The binder covered a surface of the quinol monooxygenase YgiN, from the Rhizobium/Agrobacterium group, that runs from a helical stretch through a loop and onto a strand. All structures and binding outcomes described here were computed predictions, and none was measured.

Target sequence: MIEAIFAFRAKPGKEDQLREATLAIVEPTRSEEGCIQFVVLEDTDAPGTFFIRETWRDQAALDAHFAQPYLQELVEIHKQILAEPLKQHTLKVYA

Starting minibinder, 63 residues: SEEEERLAALIRSRLEFIREYLEEQGEEPDDGDILELFEDFYGHFAETKPDLYERVIREFFAQ

Co-folded model of the target and the binder:
């Protein structure tokens, strides 16, 4: 099991665009063979700051996700609208 | 493979973003500055796809 949180934040004025682009990949991502969990979250105190809680069956499944054409399209959008580089936390689950 | 080339393109795009971000902050980033931020995100490829990772990193910084 691969457990991860991705954190990212929109440039000022780009919050809605980032939200829409992020939500657009939810259904195709959840349909991927190795996707166990894919939950999009937004910080209620900081609109435009997002987290994605992800669980993948193994590293090969996560690598296949990164290779999806729709993820490559999202990366190009990120170049225009993210305030800073993405942050990834690969996690160990205790509880 | 087609999957490997899509991964290579993703890696290059993330490296480009980091370089541009650091430059926008008024910095002149060296290779180490860029890799430090990149490896927080995609350093796992060095383990899972070592030949691909090494190739893309080498090519990116050779330019």
């Amino acid at each position: 099991m691969i457990e991860a949180i991705f954190a990212f934040r929109a440039k000022p004025g780009k919050e809605d665009q980032l939200r829409e682009a992020t939500l657009a990949i939810v259904e195709p991502t959840r349909s991927e063979e190795g996707c166990i969990q894919f939950v999009v979250l937004e910080d209620t105190d900081a609109p435009g700051t997002f987290f994605i809680r992800e669980t993948w069956r193994d590293q090969a499944a996560l690598d296949a996700h990164f290779a999806q054409p729709y993820l490559q399209e999202l990366v190009e959008i990120h170049k225009q609208i993210l305030a800073e580089p993405l942050k990834q936390h690969t996690l160990k689950v205790y509880a | 493979s087609e999957e490997e080339e899509r991964l290579a393109a993703l890696i290059r795009s993330r490296l480009e973003f980091i370089r541009e971000y650091l430059e926008e902050q008024g910095e002149e980033p060296d290779d180490g500055d860029i890799l430090e931020l990149f490896e927080d995100f995609y350093g796992h490829f060095a383990e899972t796809k070592p030949d691909l990772y090494e190739r893309v990193i080498r090519e990116f910084f050779a330019q």

Along the binder's first helix, Leu7 and Leu10 rested against target Phe66, Glu16 paired with target Lys79, and Phe17, Ile18 and Tyr21 gathered around Pro85 in the target's loop. On the second helix, Phe41 lay along target Leu86 to Gln88, while Tyr42, His44 and Phe45 also met Phe66. Each trial altered the best design so far, called the incumbent. Throughout, residues cited with numbers of 59 or above are the target's, and the others are the binder's.

In trial 1, applying Leu7→Ile, Tyr42→Phe and His44→Glu sent predicted binding sharply down. The variant could not be placed reliably, so its contacts were unknown. His44 had hydrogen-bonded to target Gln59 and Asp63, and a glutamate there may have been repelled by the aspartate.

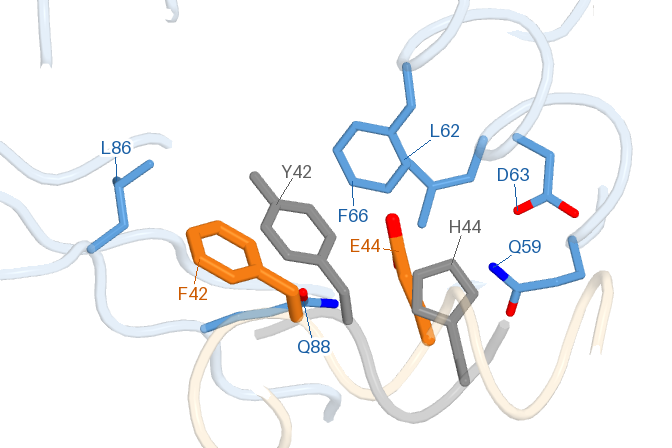
His44→Glu and Tyr42→Phe overlaid on the earlier pose near target Gln59, Asp63 and Phe66, with old side chains gray, new ones orange and target residues blue. In every panel, a dashed line is a polar contact in that particular model; only those that persist from model to model count as bonds in the text.

The modelled interface after trial 2, Glu16→Trp and Phe41→Trp, was plausibly far less stable. No dependable pose emerged. The first change removed the charge that had paired with target Lys79, and the second may have crowded the target's strand.

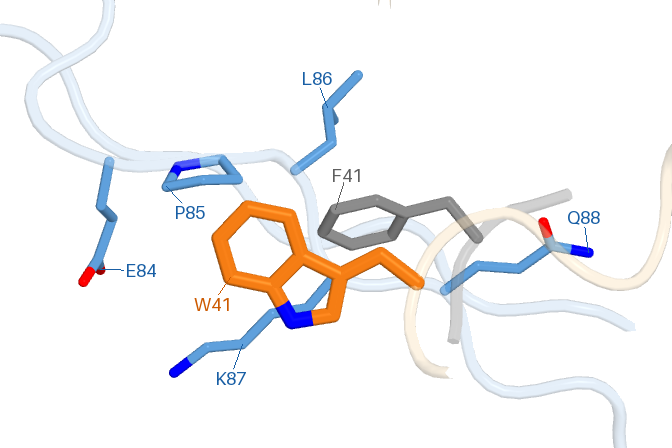
Phe41→Trp overlaid on the earlier pose beside target Leu86, Lys87 and Gln88.

With Tyr21→Trp and Leu35→Val made in trial 3, the binder was predicted to bind better. Trp21 kept the packing on target Glu84 and Pro85 and added a hydrogen bond to the Ala83 backbone, as an indole's flat face and NH allow. Binder Phe41 gained a backbone hydrogen bond with Gln88, although Arg14 let go of Val75 and His78. Position 35 had no steady contact before or after, making Trp21 the likelier contributor. Both changes were carried forward.

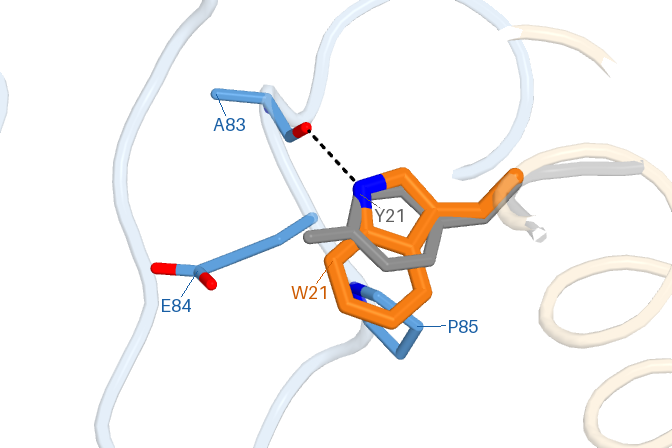
Tyr21→Trp beside target Ala83, Glu84 and Pro85.

Put simply, Leu7→Gln and Leu10→Tyr in trial 4 made the modelled binder stick far less tightly. Tyr10 still touched target Phe66 and Val75, but Gln7 traded packing on Asp63 and Phe66 for a hydrogen bond to the Asp63 backbone. Polar groups probably suited this greasy patch poorly.

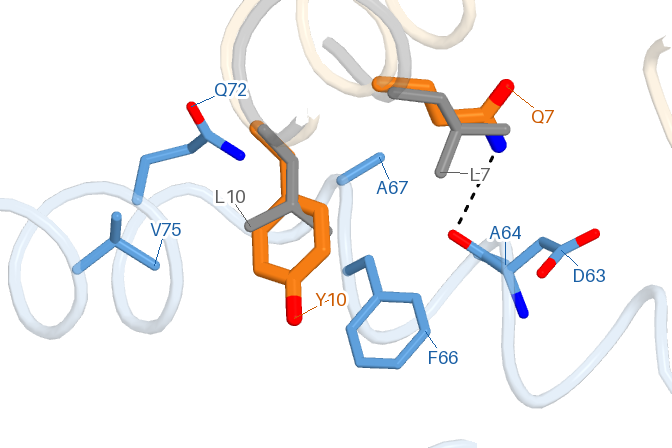
Leu7→Gln and Leu10→Tyr near target Asp63, Phe66 and Val75.

Trial 5 made three changes: Arg6→Val, Leu7→Tyr and His44→Gln. The predicted outcome was a large decline. Val6 kept target Ala67 but lost Pro69 and Gln72, and Gln44 touched Thr90 where histidine had bonded to Gln88. Tyr7 hydrogen-bonded to Asp63 and still met Phe66, but its bulk may explain why binder Phe45 lost that ring.

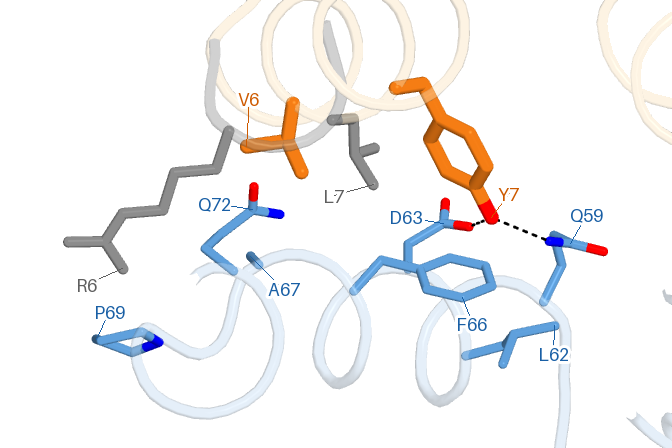
Leu7→Tyr and Arg6→Val near target Asp63, Phe66, Ala67 and Pro69.

When trial 6 applied Arg14→Tyr and His44→Leu, computed binding went down. Tyr14 reached target Val75 and Leu86, where the arginine had made only glancing contact with the target. Leu44 stayed against Gln88 without histidine's hydrogen bond, a loss that may have outweighed the new packing.

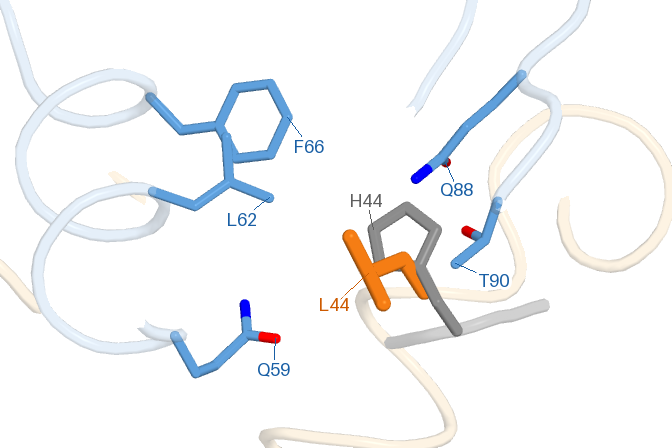
His44→Leu near target Gln59, Gln88 and Thr90.

After Leu7→Asn, Phe41→Glu and His44→Trp in trial 7, the predicted interface was much less stable. The binder found no convincing placement. Two hydrophobic side chains that had covered target Phe66 and Pro85 had become polar, and tryptophan may have been too large beside Gln88.

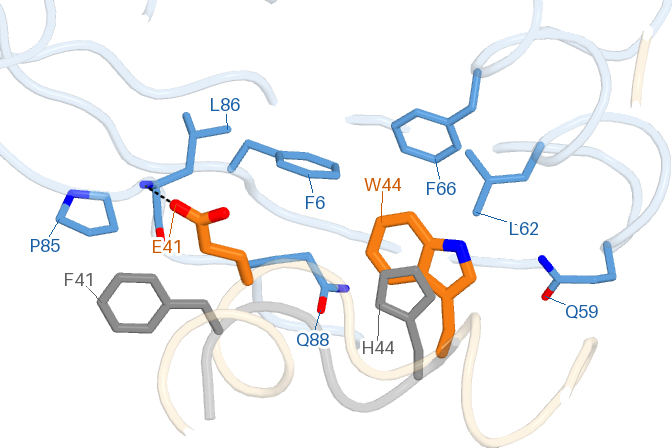
His44→Trp and Phe41→Glu near target Phe66, Pro85 and Gln88.

With Arg6→Pro and Phe41→Met, the binder of trial 8 was expected to bind about equally well. Met41 reproduced the packing on target Pro85 and Lys87 and the backbone bond to Gln88, suggesting that a flexible hydrophobic chain could stand in for the ring. Pro6 kept Ala67 and Gln72 but lost Pro69, and binder Asp40 gained a salt bridge to Lys87. The incumbent stayed.

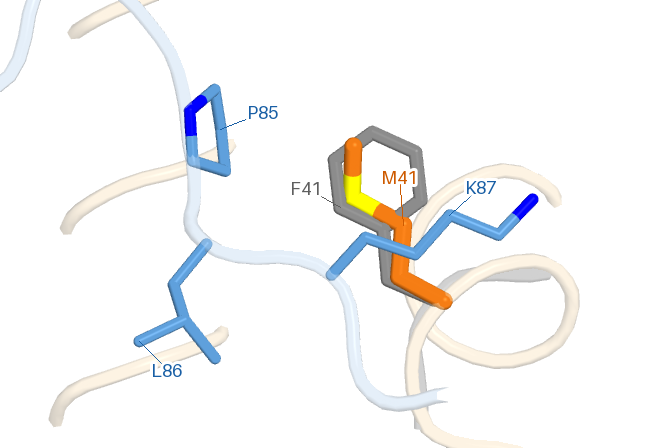
Phe41→Met beside target Pro85, Leu86 and Lys87.

In trial 9, Leu10→Phe, Phe41→Ala and Phe45→Tyr made the binder's predicted hold much looser. Phe10 kept leucine's partners, but Ala41 retained only the backbone bond to target Gln88. Tyr45 merely grazed Phe66, and binder Leu7 lost it too, so thinner packing at both patches was a likely cause.

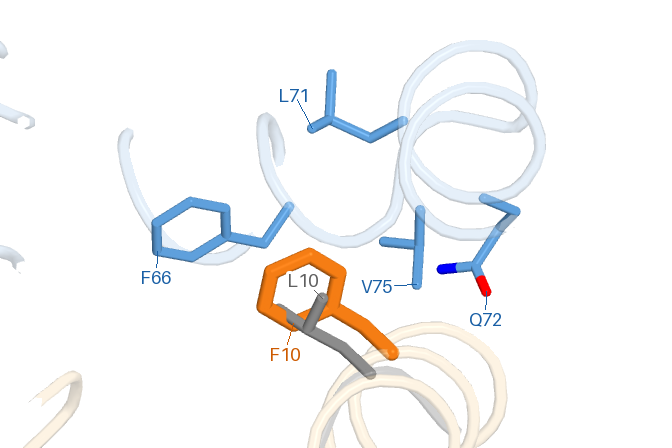
Leu10→Phe among target Phe66, Leu71, Gln72 and Val75.

Trial 10 introduced Phe17→Met, Asp40→Gln and Phe41→Ile. The computed result was a steep decline. Met17 exchanged target Glu84 for His78, and Gln40 lost a faint contact with Lys87. Ile41 kept Lys87 but lost Pro85 and the backbone bond to Gln88, perhaps because its branched shape fitted the strand poorly.

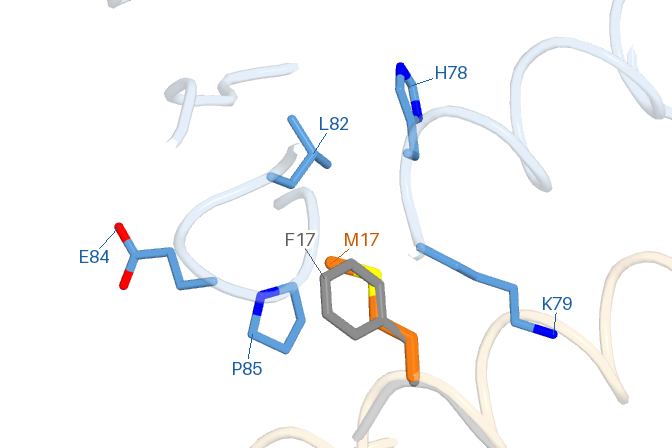
Phe17→Met near target His78, Lys79, Leu82 and Pro85.

Applying Glu3→Tyr and Phe41→Thr in trial 11 lowered predicted binding. Tyr3 removed a negative charge near target Asp63 and packed against Asp63, Ala64 and Ala67. Thr41, however, touched only Gln88, without the backbone bond, and binder Tyr42 shifted from Leu86 to Phe66. Losses along the loop and strand seemed to outweigh the gains.

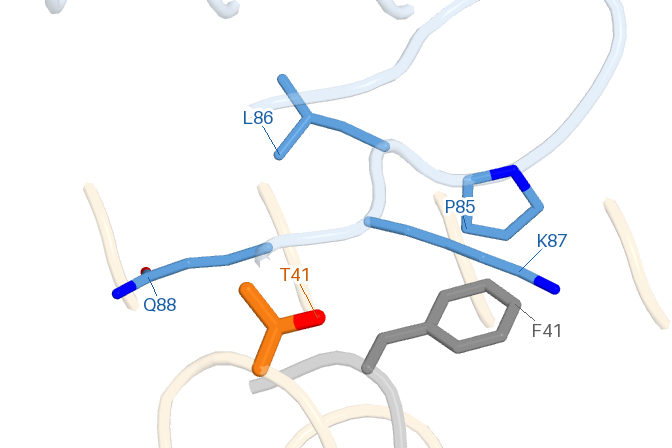
Phe41→Thr beside target Pro85 through Gln88.

The modelled interface after trial 12, Leu10→Asn and Phe41→Ile, was plausibly far weaker. There was no trustworthy pose to inspect. Asparagine put a polar amide where leucine had covered target Phe66 and Val75, and isoleucine may again have loosened the hold on the strand.

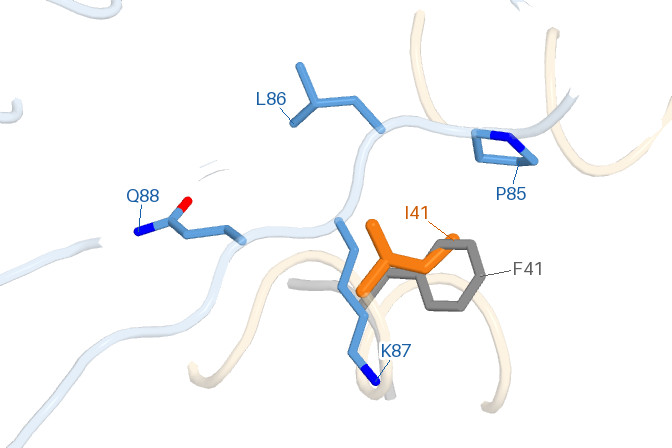
Phe41→Ile overlaid on the earlier pose beside target Pro85 through Gln88.

Once trial 13 made Leu7→Lys, Ala9→Tyr and Glu16→Asp, the binder was predicted to bind far worse. Its placement was uncertain. Possible causes were a charge against target Phe66, added bulk near Gln72 and a shorter reach toward Lys79.

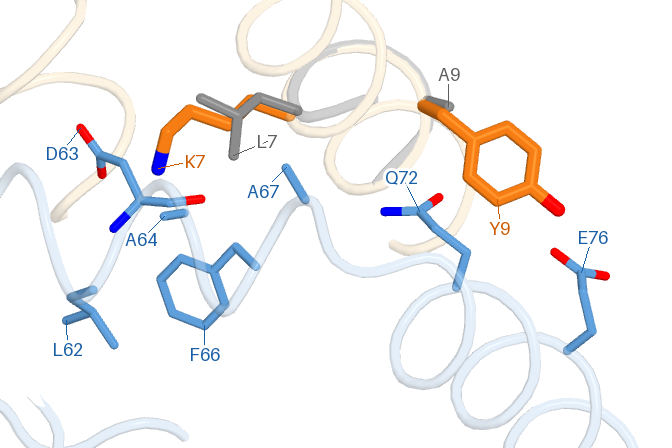
Leu7→Lys and Ala9→Tyr overlaid on the earlier pose near target Asp63, Phe66 and Gln72.

Put simply, Ser13→Leu and Phe41→His in trial 14 made the modelled binder stick more tightly. Leu13 replaced a hydrogen bond to target Glu76 with packing on Val75 and Glu76, plausibly extending the hydrophobic face beside binder Leu10. His41 preserved the contacts with Pro85 and Lys87 and the backbone bond to Gln88, while binder Asp40 formed a salt bridge with Lys87. This variant became the incumbent.

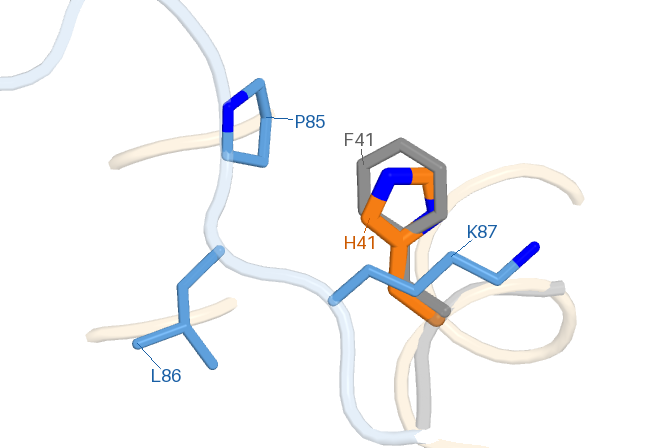
Phe41→His beside target Pro85, Leu86 and Lys87.

Trial 15 introduced Leu7→Ile, Phe17→His and Thr48→Val. The predicted outcome was an improvement, and all three were kept. Ile7 and Val48 retained their predecessors' partners, while His17 held target Lys79 and Leu82 but gave up His78, Glu84 and Pro85. Binder His44 switched its hydrogen bond from Gln88 to Gln59, and Glu3 and Lys49 settled against Asp63. These contacts did not clearly explain the gain, though the result suggested that Ile7 alone had not caused the decline in trial 1.

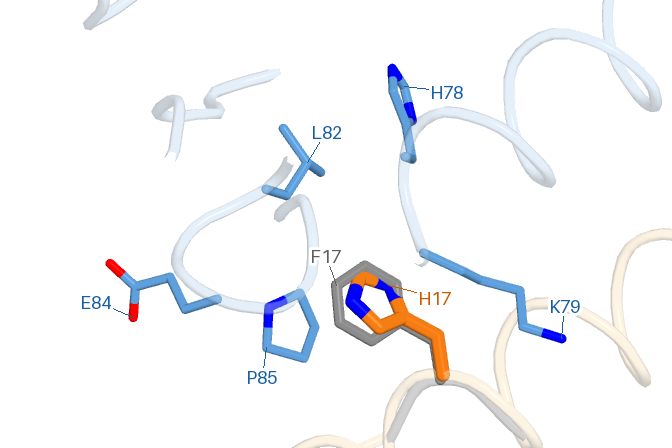
Phe17→His near target His78, Lys79, Leu82 and Pro85.

When Leu37→Ala, His44→Thr and Lys49→Tyr were applied in trial 16, expected binding went down. Position 37 remained off the interface, and Thr44 touched target Thr90 instead of Gln59 and Gln88. Tyr49 reached Phe66 but swapped a salt bridge to Asp63 for a hydrogen bond. Binder Asp40 also lost its bridge to Lys87, so weaker polar pairing may have been responsible.

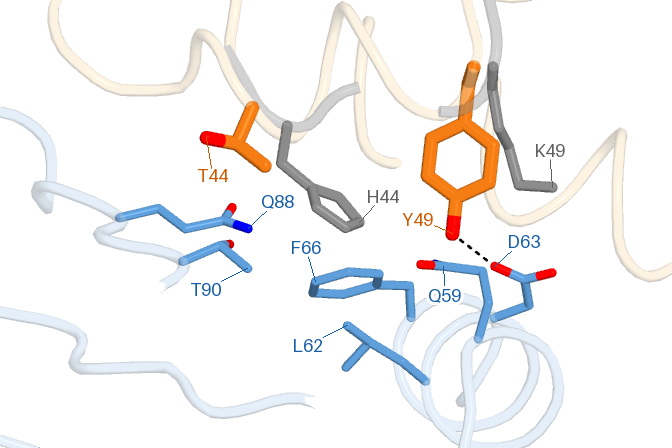
His44→Thr and Lys49→Tyr near target Gln59, Asp63, Phe66 and Thr90.

After Leu13→Lys, Ile18→Glu and Glu20→Asp in trial 17, the computed interface was far less stable. No clear pose remained. Charges had replaced hydrophobic contacts with target Val75 and Pro85, where burial would probably be costly, and Asp20 may have fallen short of glutamate's partner, Lys79.

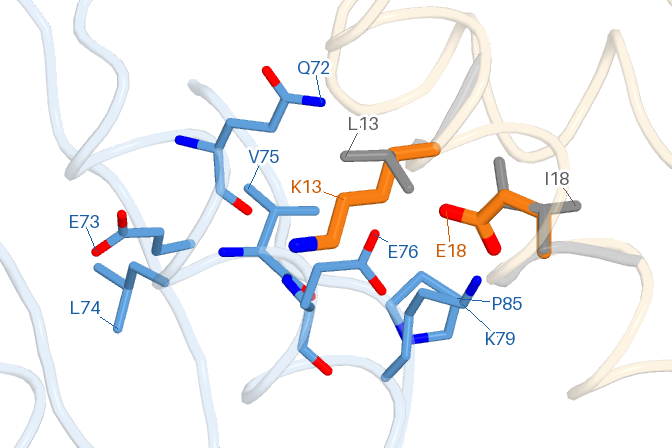
Leu13→Lys and Ile18→Glu overlaid on the earlier pose near target Val75, Glu76 and Pro85.

With Leu10→Ala, Phe45→Asp and Val48→Ile made in trial 18, the binder was expected to bind much worse. It could not be positioned with confidence. Leu10 and Phe45 had both covered target Phe66, so shrinking one and charging the other probably mattered more than the modest enlargement beside Gln59.

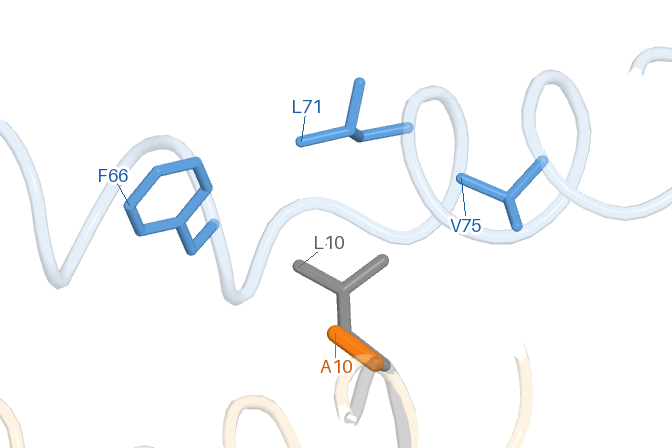
Leu10→Ala overlaid on the earlier pose near target Phe66, Leu71 and Val75.

In trial 19, Glu3→Arg, Arg6→Gly and Ile57→Leu made the binder's predicted hold tighter. Arg3 lay against target Asp63 and Ala64 and plausibly relieved the repulsion between glutamate and Asp63, though no salt bridge appeared. Gly6 gave up packing on Ala67 and hydrogen-bonded to Gln72 through its backbone, while binder Leu10 moved from Val75 to Leu71. Position 57 made no lasting target contact in either form. All three changes were retained.

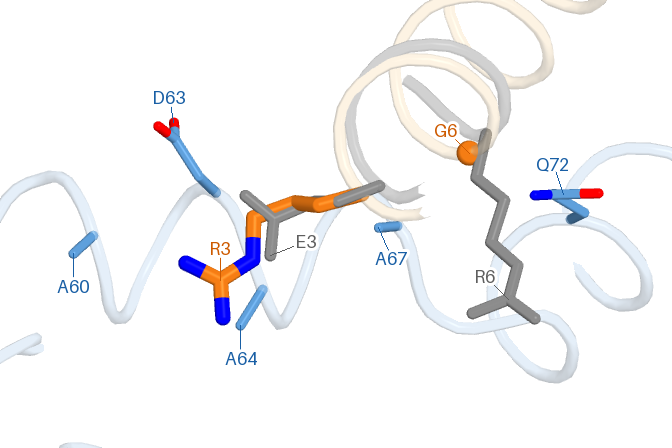
Glu3→Arg and Arg6→Gly near target Asp63, Ala64, Ala67 and Gln72.

That design was the best overall, with a confidently modelled interface and far better predicted binding than the start.

Final sequence: SEREEGIAALIRLRLEHIREWLEEQGEEPDDGDIVELFEDHYGHFAEVKPDLYERVLREFFAQ

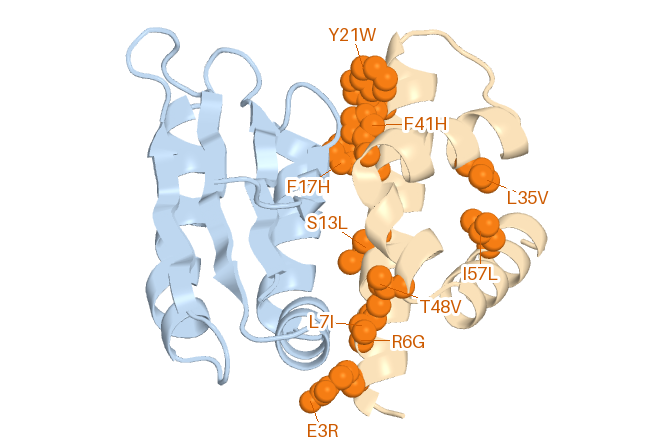
The final complex, with the target pale blue, the binder pale orange and side chains that differ from the start as orange spheres.

Because no change was tried alone, the preferences of individual positions remained inferences. On the target's helical patch around Phe66, Leu71 and Val75, the predictions favored hydrophobic cover from the binder: isoleucine or leucine at 7, leucine at 10 and 13, and phenylalanine at 45. At the target's loop they favored Ile18 and Trp21 against Pro85, with the tryptophan also bonding to the Ala83 backbone. Beside the strand, they favored histidine, phenylalanine or methionine at 41, each able to cover Pro85 while keeping the backbone bond to Gln88, supported by Tyr42 bonding to Leu86 and His44 to Gln59 or Gln88.

Around the rim, the predictions favored complementary charges: binder Glu16 and Glu20 facing target Lys79, Asp40 facing Lys87, and Arg3 and Lys49 near Asp63. They disfavored designs that put charged or amide side chains at 7, 10, 13, 18 or 45, changed the size of Leu10, replaced His44, or gave position 41 a small, β-branched, acidic or oversized side chain.